# Side-chain changes in a nanobody against an Alkalimonas SEC-C motif protein

The starting design was a 119-residue nanobody that sat with all three CDRs against its target, a SEC-C motif-containing protein from Alkalimonas (possibly one domain of it). Every structure and binding outcome here was computed, and none was measured. Numbering is sequential along each chain, with no antibody scheme applied.

Target sequence: MHCYCGSGLSYSHCCQPYHSGLRQAETCEQLMRSRYSAFCLKELPYLQLSCVAELQVEQSPEQMRDFVSQVHFVRLQLLPLPHVVFSNDEGYVHFQVWYLLGNQLHSFSELSHFVRQQDRWLYSSGDVREHAAQKVGRNDPCPCGSGRKFKACQPHVASGHAAA

Starting nanobody: QVQLQESGGGLVQAGGSLRLSCAASGITSIIVYMAWYRQTPGKQRERIAIITLSGSTDYVDSVKGRFTISRDDAKNTMYLQMNSLIPEDTAVYYCNLGLMWNLGVRQFWGRGTQVTVSS

Structure prediction before any mutation:
């Protein structure tokens, strides 16, 4: 089973060691990919624990659980940084994610700031830009990259049953 | 950036009704949830109602059946319909929302609006 983060590795050899606490992310990119994978797998405690203390207290896995049941993230793409900002204790990742909410494909991009505290990379803040949603037709290729038509790609087809 | 503005507070007689509104501006990502909190002097802020992206709602027992939370996504506005008000409902009411940032949540708060229920 390939890891959701898009590394091409299996989950057990990619993000599972981060989620289980066996390894710590050594780069901002590893942390970003592990957070995306955690969201896809509903590993909500990892999302809470991998941000700075100020943000940890703002997280509520219970409130987030309803959201994660309605939204299906289908793609993560790392983007070029607009400028290279480097230090040993802070870093940036520029990314875009796509998610399905019913038959609408949404996306947002973020220039995320990460800090290194006590040998751990932590998410600290970001500049978020939401993009216009697009309707996905039943016979369109599924945005998740499965190679299937949208109507045939579980589970988002099952959750997207419409009255009309 | 993100700003929340409550309105609709004021003085009301016991048994009366009020409708609070919360207008959000500067929204740049998906709203994971919206909530109303209230605070009386000397006590901690209490979440009294929440509405999620799916439209699911939850309430504390003290307001259940009397208060109704709703949202208008086209206007980025949340409402709290408060019926059968009692003096114990006197408090400052705060709008709260959670926005998605890096697949987690950032919370934002309004400045609050006073609700006073006279006996």
């Amino acid at each position: 089973m390939h890891c959701y983060c898009g590394s091409g590795l299996s989950y057990s050899h990619c993000c599972q060691p981060y989620h289980s606490g066996l390894r710590q992310a050594e780069t901002c990119e590893q942390l970003m990919r592990s957070r995306y994978s955690a969201f896809c797998l509903k590993e909500l405690p990892y999302l809470q624990l991998s941000c700075v203390a100020e943000l940890q207290v703002e997280q509520s896995p219970e409130q987030m659980r309803d959201f994660v049941s309605q939204v299906h993230f289908v793609r993560l793409q790392l983007l070029p940084l607009p400028h290279v900002v480097f230090s040993n204790d802070e870093g940036y990742v520029h990314f875009q994610v796509w998610y399905l909410l019913g038959n609408q494909l949404h996306s947002f991009s973020e220039l995320s700031h990460f800090v290194r505290q006590q040998d751990r990379w932590l998410y600290s803040s970001g500049d978020v830009r939401e993009h216009a949603a697009q309707k996905v037709g039943r016979n369109d290729p599924c945005p998740c990259g499965s190679g299937r038509k949208f109507k045939a790609c579980q589970p988002h087809v099952a959750s997207g049953h419409a009255a009309a | 950036q993100v700003q929340l503005q409550e309105s609709g507070g004021g003085l009301v007689q016991a048994g009366g009704s009020l409708r609070l509104s919360c207008a959000a501006s500067g929204i740049t990502s998906i709203i994971v949830y919206m909530a109303w909190y209230r605070q009386t002097p000397g006590k901690q802020r209490e979440r009294i109602a929440i509405i999620t992206l799916s439209g699911s709602t939850d309430y504390v027992d003290s307001v259940k059946g009397r208060f109704t939370i709703s949202r208008d996504d086209a206007k980025n506005t949340m409402y709290l319909q408060m019926n059968s008000l009692i003096p114990e409902d006197t408090a400052v009411y705060y709008c709260n929302l959670g926005l998605m940032w890096n697949l987690g949540v950032r919370q934002f708060w309004g400045r609050g609006t006073q609700v006073t229920v006279s006996s």

In CDR3, M100 and L103 rested among the target's aromatic rings, including F39 and F73, while N102 hydrogen-bonded to target R35, E110 and S112. CDR1 and CDR2 covered the helix carrying target Q63, D66 and F67. Substitutions were all in the binder, and each mutant was built on the best design so far, called the baseline.

## M100->I, N102->F and L103->W

Binding-wise, this mutant was predicted to be severely impaired. No reliable pose emerged, so the new contacts are unknown. Together the substitutions put a branched side chain against target F67, removed the polar amide at 102 and added a bulky indole near target F39. Crowding at the CDR3 tip is plausible, but no single change can be blamed.

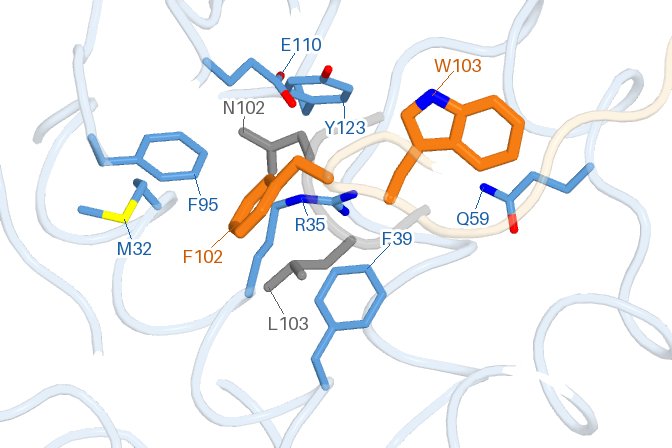
N102->F and L103->W near target R35, F39 and E110, with old side chains gray, new ones orange and target residues blue. The close-ups each come from a single predicted structure, whose polar contacts are dashed; some don't hold up in repeat predictions, and the text doesn't count them.

## V105->T

With V105->T, predicted recognition of the target improved, and this became the baseline. Threonine kept the CDR3 backbone hydrogen bond to target Q59 but gave up valine's packing on target M64. Elsewhere, binder I30 moved from target Y99 to F108 and E130. A hydroxyl may suit this spot beside a polar loop, although the contacts don't clearly explain the gain.

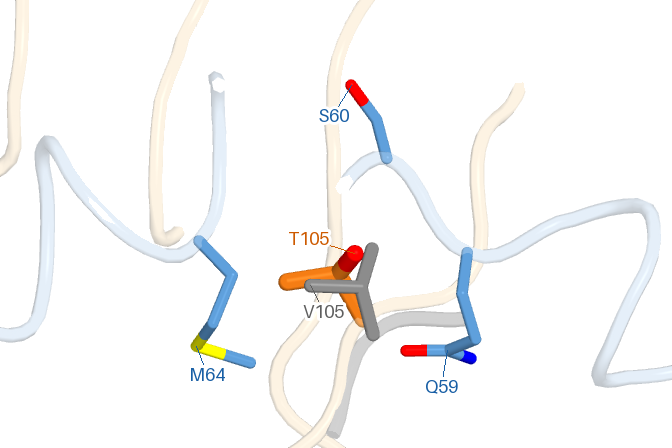
V105->T beside target Q59, S60 and M64.

## S54->Q, W101->Y and Q107->Y

For predicted binding, this trio was very harmful, and the complex could not be modelled with confidence. In the baseline, the backbone of S54 had bonded to target Q70, W101 had lain against target L55, Y123 and S125, and Q107 had bonded to target E58 and Q63. Shrinking the indole or replacing the glutamine's amide could each have cost something, as could lengthening the serine.

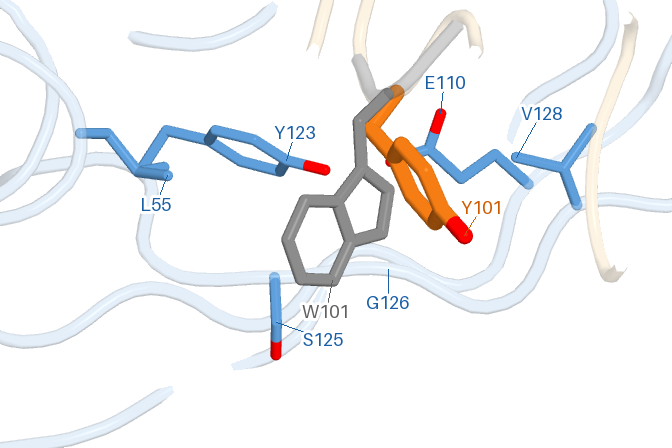
W101->Y near target L55, Y123 and S125.

## M100->G

Modelled binding was badly impaired by M100->G alone, with no dependable pose. The methionine had reached from CDR3 to target F67 and F108. Glycine offers those rings no side chain and also loosens the backbone, so it probably removed a hydrophobic anchor.

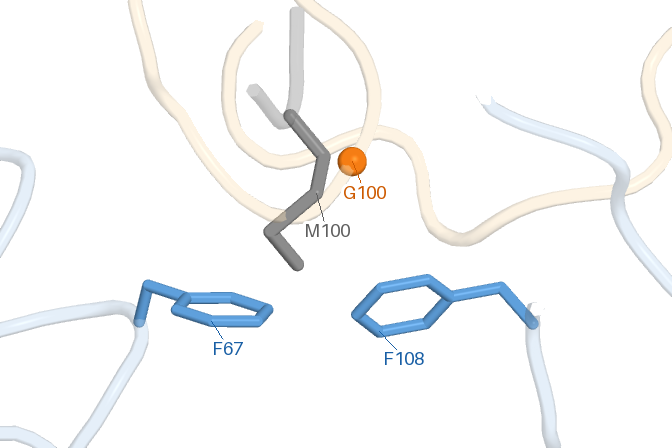
M100->G beside target F67 and F108.

## V32->I, Y33->F and M100->F

This mutant was predicted to recognize the target better than the baseline, and all three substitutions were carried forward. F100 kept methionine's contacts with target F67 and F108 and added F39, M64 and Y99. In CDR1, the longer I32 reached target M64 as well as F67, and F33 touched target S60 as well as Q63.

A phenyl ring is a natural partner for an aromatic cluster, and the extra carbon at 32 extended the same greasy patch. Fuller packing is the likely explanation, though the credit belongs to the set.

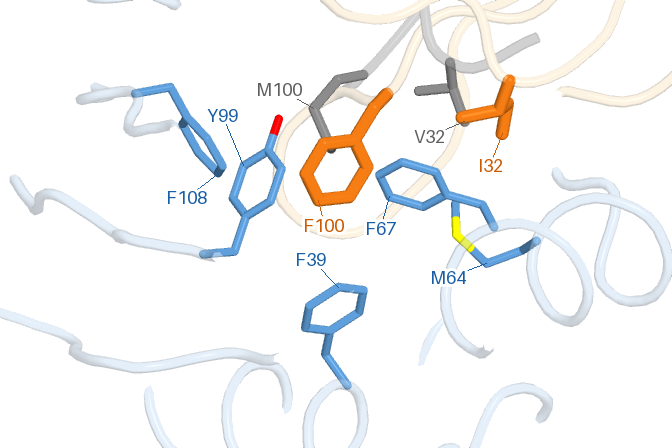
M100->F and V32->I against target F39, M64, F67, Y99 and F108.

## F33->S, N102->R and G104->Y

These substitutions were very damaging to predicted binding, leaving no trustworthy pose. Serine removed the ring that had covered target S60 and Q63. Arginine put a long, charged side chain where N102 had bonded to target R35, E110 and S112, and tyrosine added bulk where G104 had only grazed target Q59 and M64. Any of these might have unseated the binder.

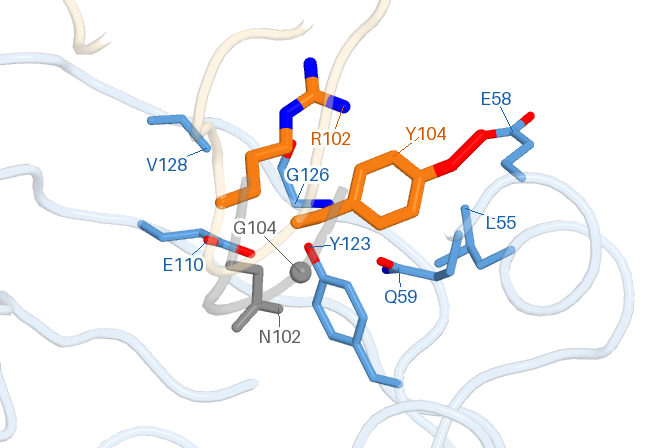
N102->R and G104->Y near target Q59, E110 and Y123.

## N102->F

Binding-wise, the N102->F mutant was predicted to be impaired. The ring found plenty of company in target Y36, F39, F73, F95, V97 and F108, but asparagine's hydrogen bonds disappeared. Its neighbor, binder L103, left target Y36 and F39 for F114 and Y123.

The phenylalanine apparently took over the leucine's site and rearranged the loop tip. The new hydrophobic contacts seem not to have paid for that and for the lost polar pairing with target E110.

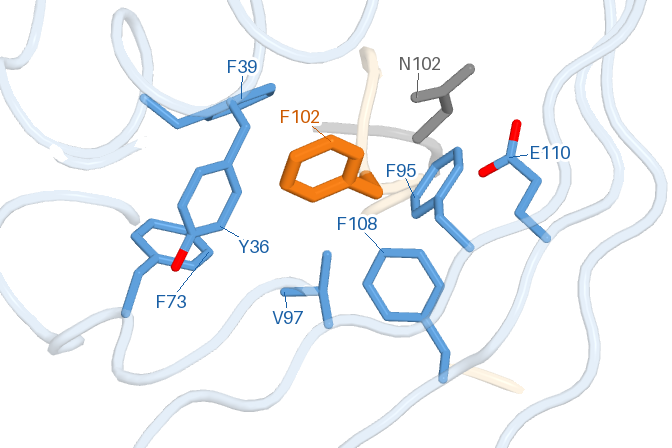
N102->F among target Y36, F39, F73, F95 and F108.

## F33->L and S54->L

Predicted recognition was far poorer with this pair, and the binder shifted on the target. L33 lay on target D66 and F67 instead of S60 and Q63. L54 lost serine's hydrogen bonds to target D66 and only brushed target G102. Framework R47 formed salt bridges with target E62 and D66, without rescuing the design. Leucine has no hydroxyl to offer a carboxylate, which may have helped release CDR2.

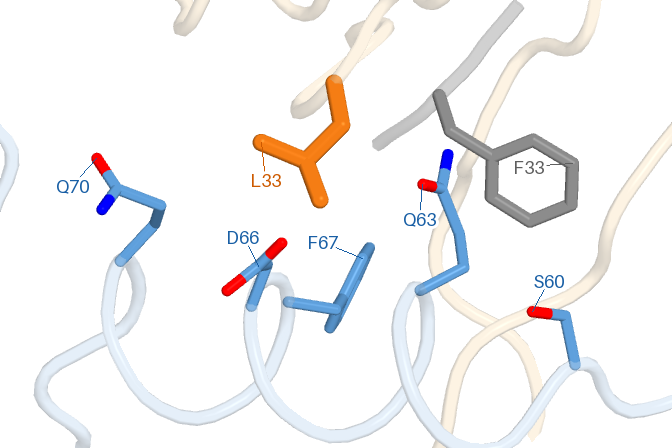
F33->L near target S60, Q63, D66 and F67.

## F100->G

For expected binding, F100->G was very harmful, and no credible pose remained. It stripped out the ring that had packed against target F39, M64, F67, Y99 and F108. Glycine had now fared badly in place of both methionine and phenylalanine, strongly suggesting that this pocket needed filling.

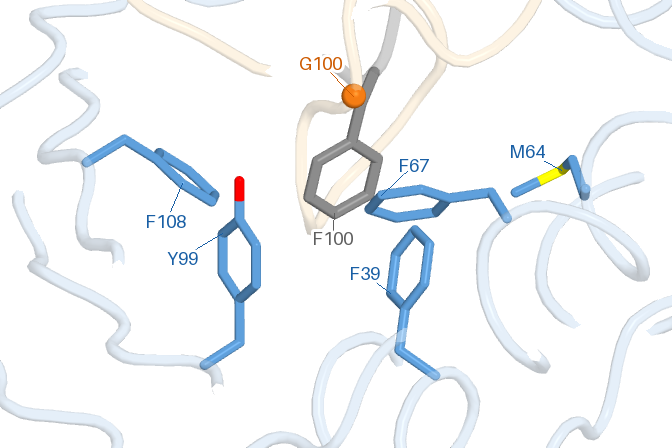
F100->G amid target F39, M64, F67, Y99 and F108.

## L53->N, G104->T and R106->K

Predicted binding was essentially unchanged, so the baseline stayed. In CDR3, T104 gained packing on target C51 and Y123 and a hydrogen bond to Q59. K106 made a salt bridge with target E58, which the arginine had scarcely reached in the baseline. In CDR2, N53 kept leucine's contact with target F67 but lost target L101, and binder T52 and S54 loosened their hold on target D66. Gains in one loop may have offset losses in the other.

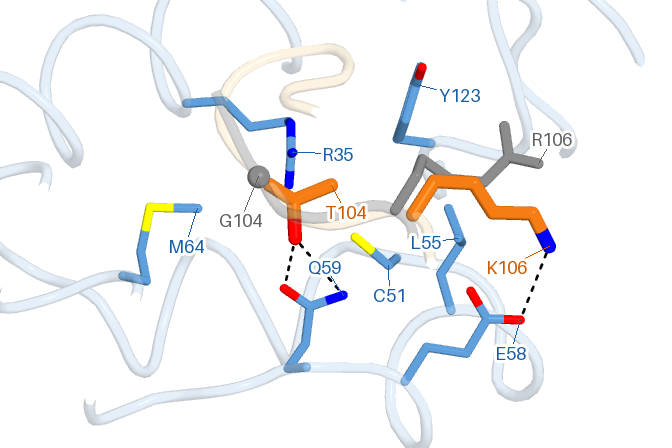
G104->T and R106->K near target C51, E58, Q59 and Y123.

## T52->V and L53->Y

Recognition was predicted to be much poorer than in the baseline, with no convincing placement of the binder. Valine has threonine's shape but lacks the hydroxyl that had bonded to target D66. Tyrosine needs more room than the leucine that had sat against target F67 and L101. Either change could have disrupted CDR2.

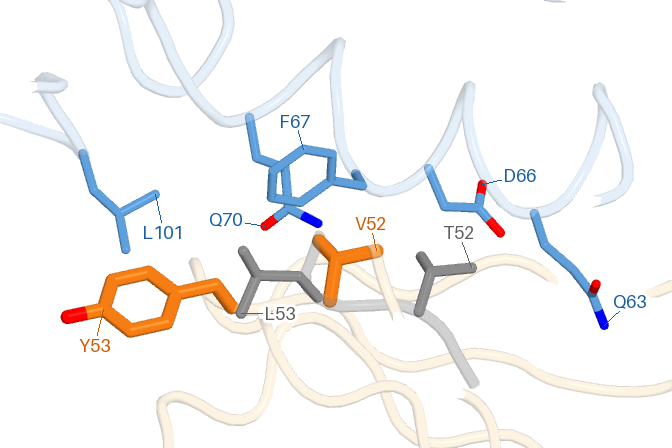
T52->V and L53->Y near target D66, F67 and L101.

## I50->M and F100->Y

This pair was strongly detrimental to modelled binding, although the contacts changed only modestly. M50 touched target Q63 as isoleucine had, and Y100 kept the aromatic partners but lost target M64. Binder F33 and Q107 also let go of target S60. Burying a hydroxyl in a hydrophobic pocket may have been costly, but the contacts don't account for so large a drop, and M50 cannot be cleared.

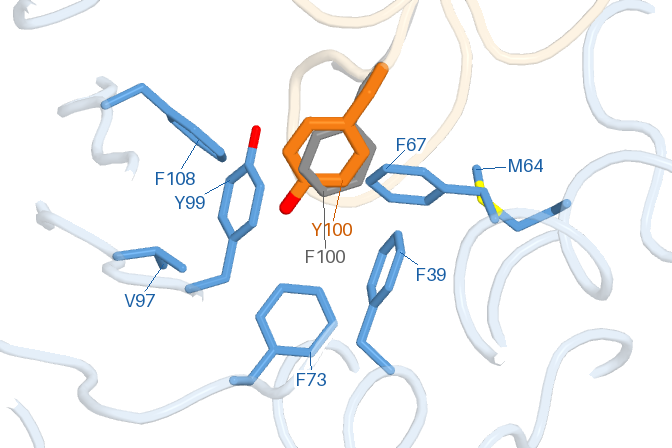
F100->Y among target F39, M64, F67, Y99 and F108.

## I30->H, S54->A and F100->Y

Binding-wise, this mutant was predicted to be heavily impaired, and its pose was unresolved. Histidine made position 30 more polar where isoleucine had packed on target F67, Y99 and H106. Alanine removed a hydroxyl that had bonded to target D66. Tyrosine at 100 again accompanied a large loss, though again with other changes.

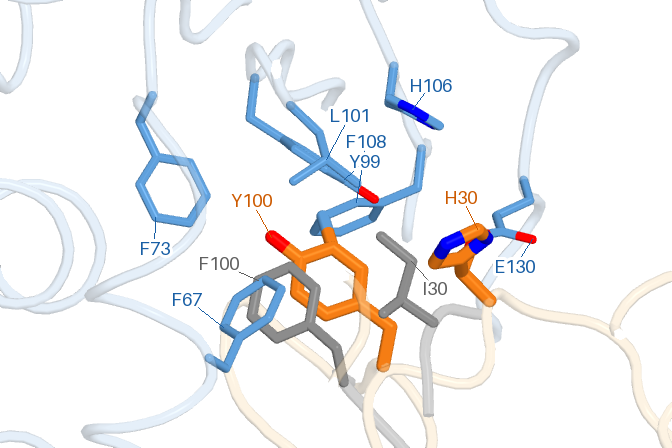
I30->H and F100->Y near target F67, Y99, H106 and F108.

## S29->N and F33->L

Predicted recognition was poorer than in the baseline. N29 reached target F108 and V128, whereas serine had only skimmed target E130. L33 held on to target Q63 but lost S60, and binder I30 came off target Y99. Both mutants carrying L33 had lost the S60 contact, hinting that a ring spanned this stretch of the target better.

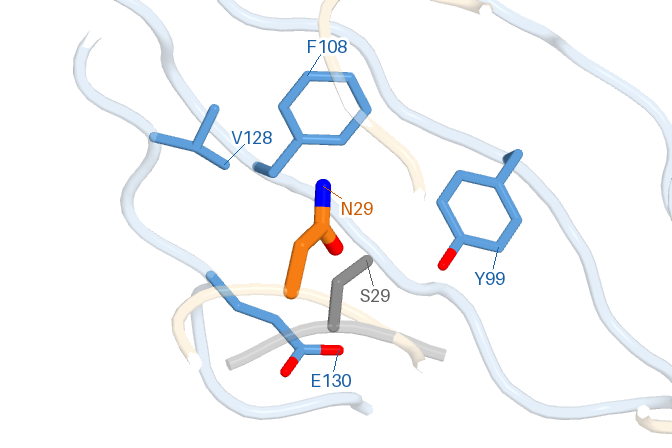
S29->N near target F108, V128 and E130.

## T28->E and N102->S

For predicted binding, this pair was beneficial, and it became the baseline. E28 in CDR1, like the threonine before it, hardly touched target E130. S102 gave up asparagine's bonds to target R35 and S112, but kept a hydrogen bond to target E110 and added one to Y123. Binder L103 also gained target F108. A smaller polar residue may have let the CDR3 tip settle more closely, although a contribution from E28 cannot be excluded.

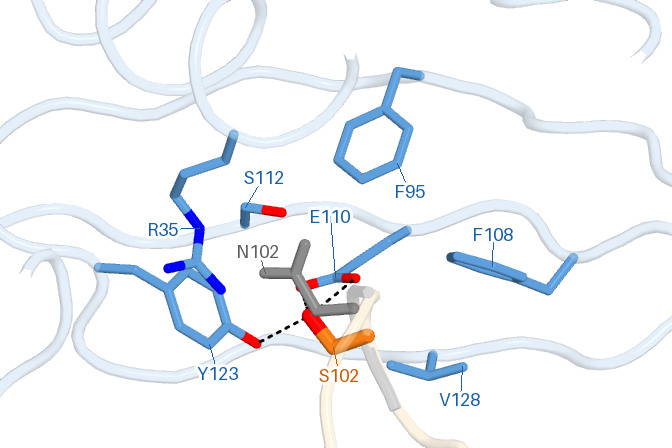
N102->S near target R35, E110, S112 and Y123.

## What the predictions favor for this target

The best design carried T28->E, V32->I, Y33->F, M100->F, N102->S and V105->T. It was predicted to bind far better than the start, with moderate confidence in the modelled interface.

Final nanobody: QVQLQESGGGLVQAGGSLRLSCAASGIESIIIFMAWYRQTPGKQRERIAIITLSGSTDYVDSVKGRFTISRDDAKNTMYLQMNSLIPEDTAVYYCNLGLFWSLGTRQFWGRGTQVTVSS

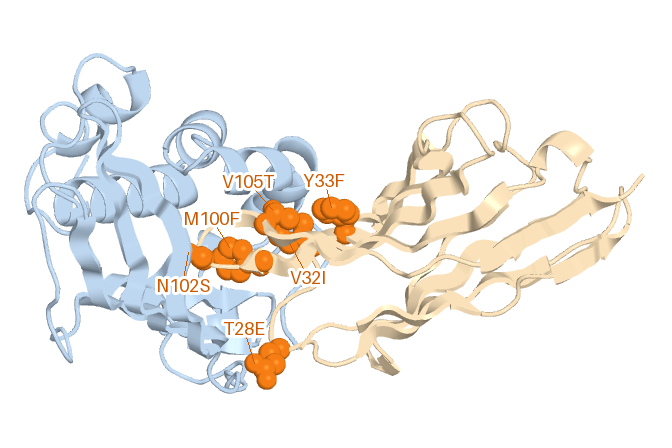
The whole final complex, with the target pale blue, the binder pale orange and the changed side chains as orange spheres.

Above all, the predictions favor a large hydrophobic side chain at binder position 100, with phenylalanine in the best design filling the pocket of target F39, M64, F67, Y99 and F108. Aliphatic binder residues I30, I32 and L53 surrounded target F67, while L103 packed on target Y36 and F39. Binder rings F33 and W101 covered target Q63 and Y123, respectively.

Around that core, the models favor small polar side chains: serine at 102 for target E110 and Y123, threonine at 105 beside target Q59, and hydroxyls at 52 and 54 for target D66.

The clearest things to avoid are glycine at 100 and phenylalanine at 102, each of which hurt predicted binding on its own. Tyrosine at 100, a non-aromatic residue at 33 and loss of either CDR2 hydroxyl also look unfavorable, though these were only tried in combination with other substitutions.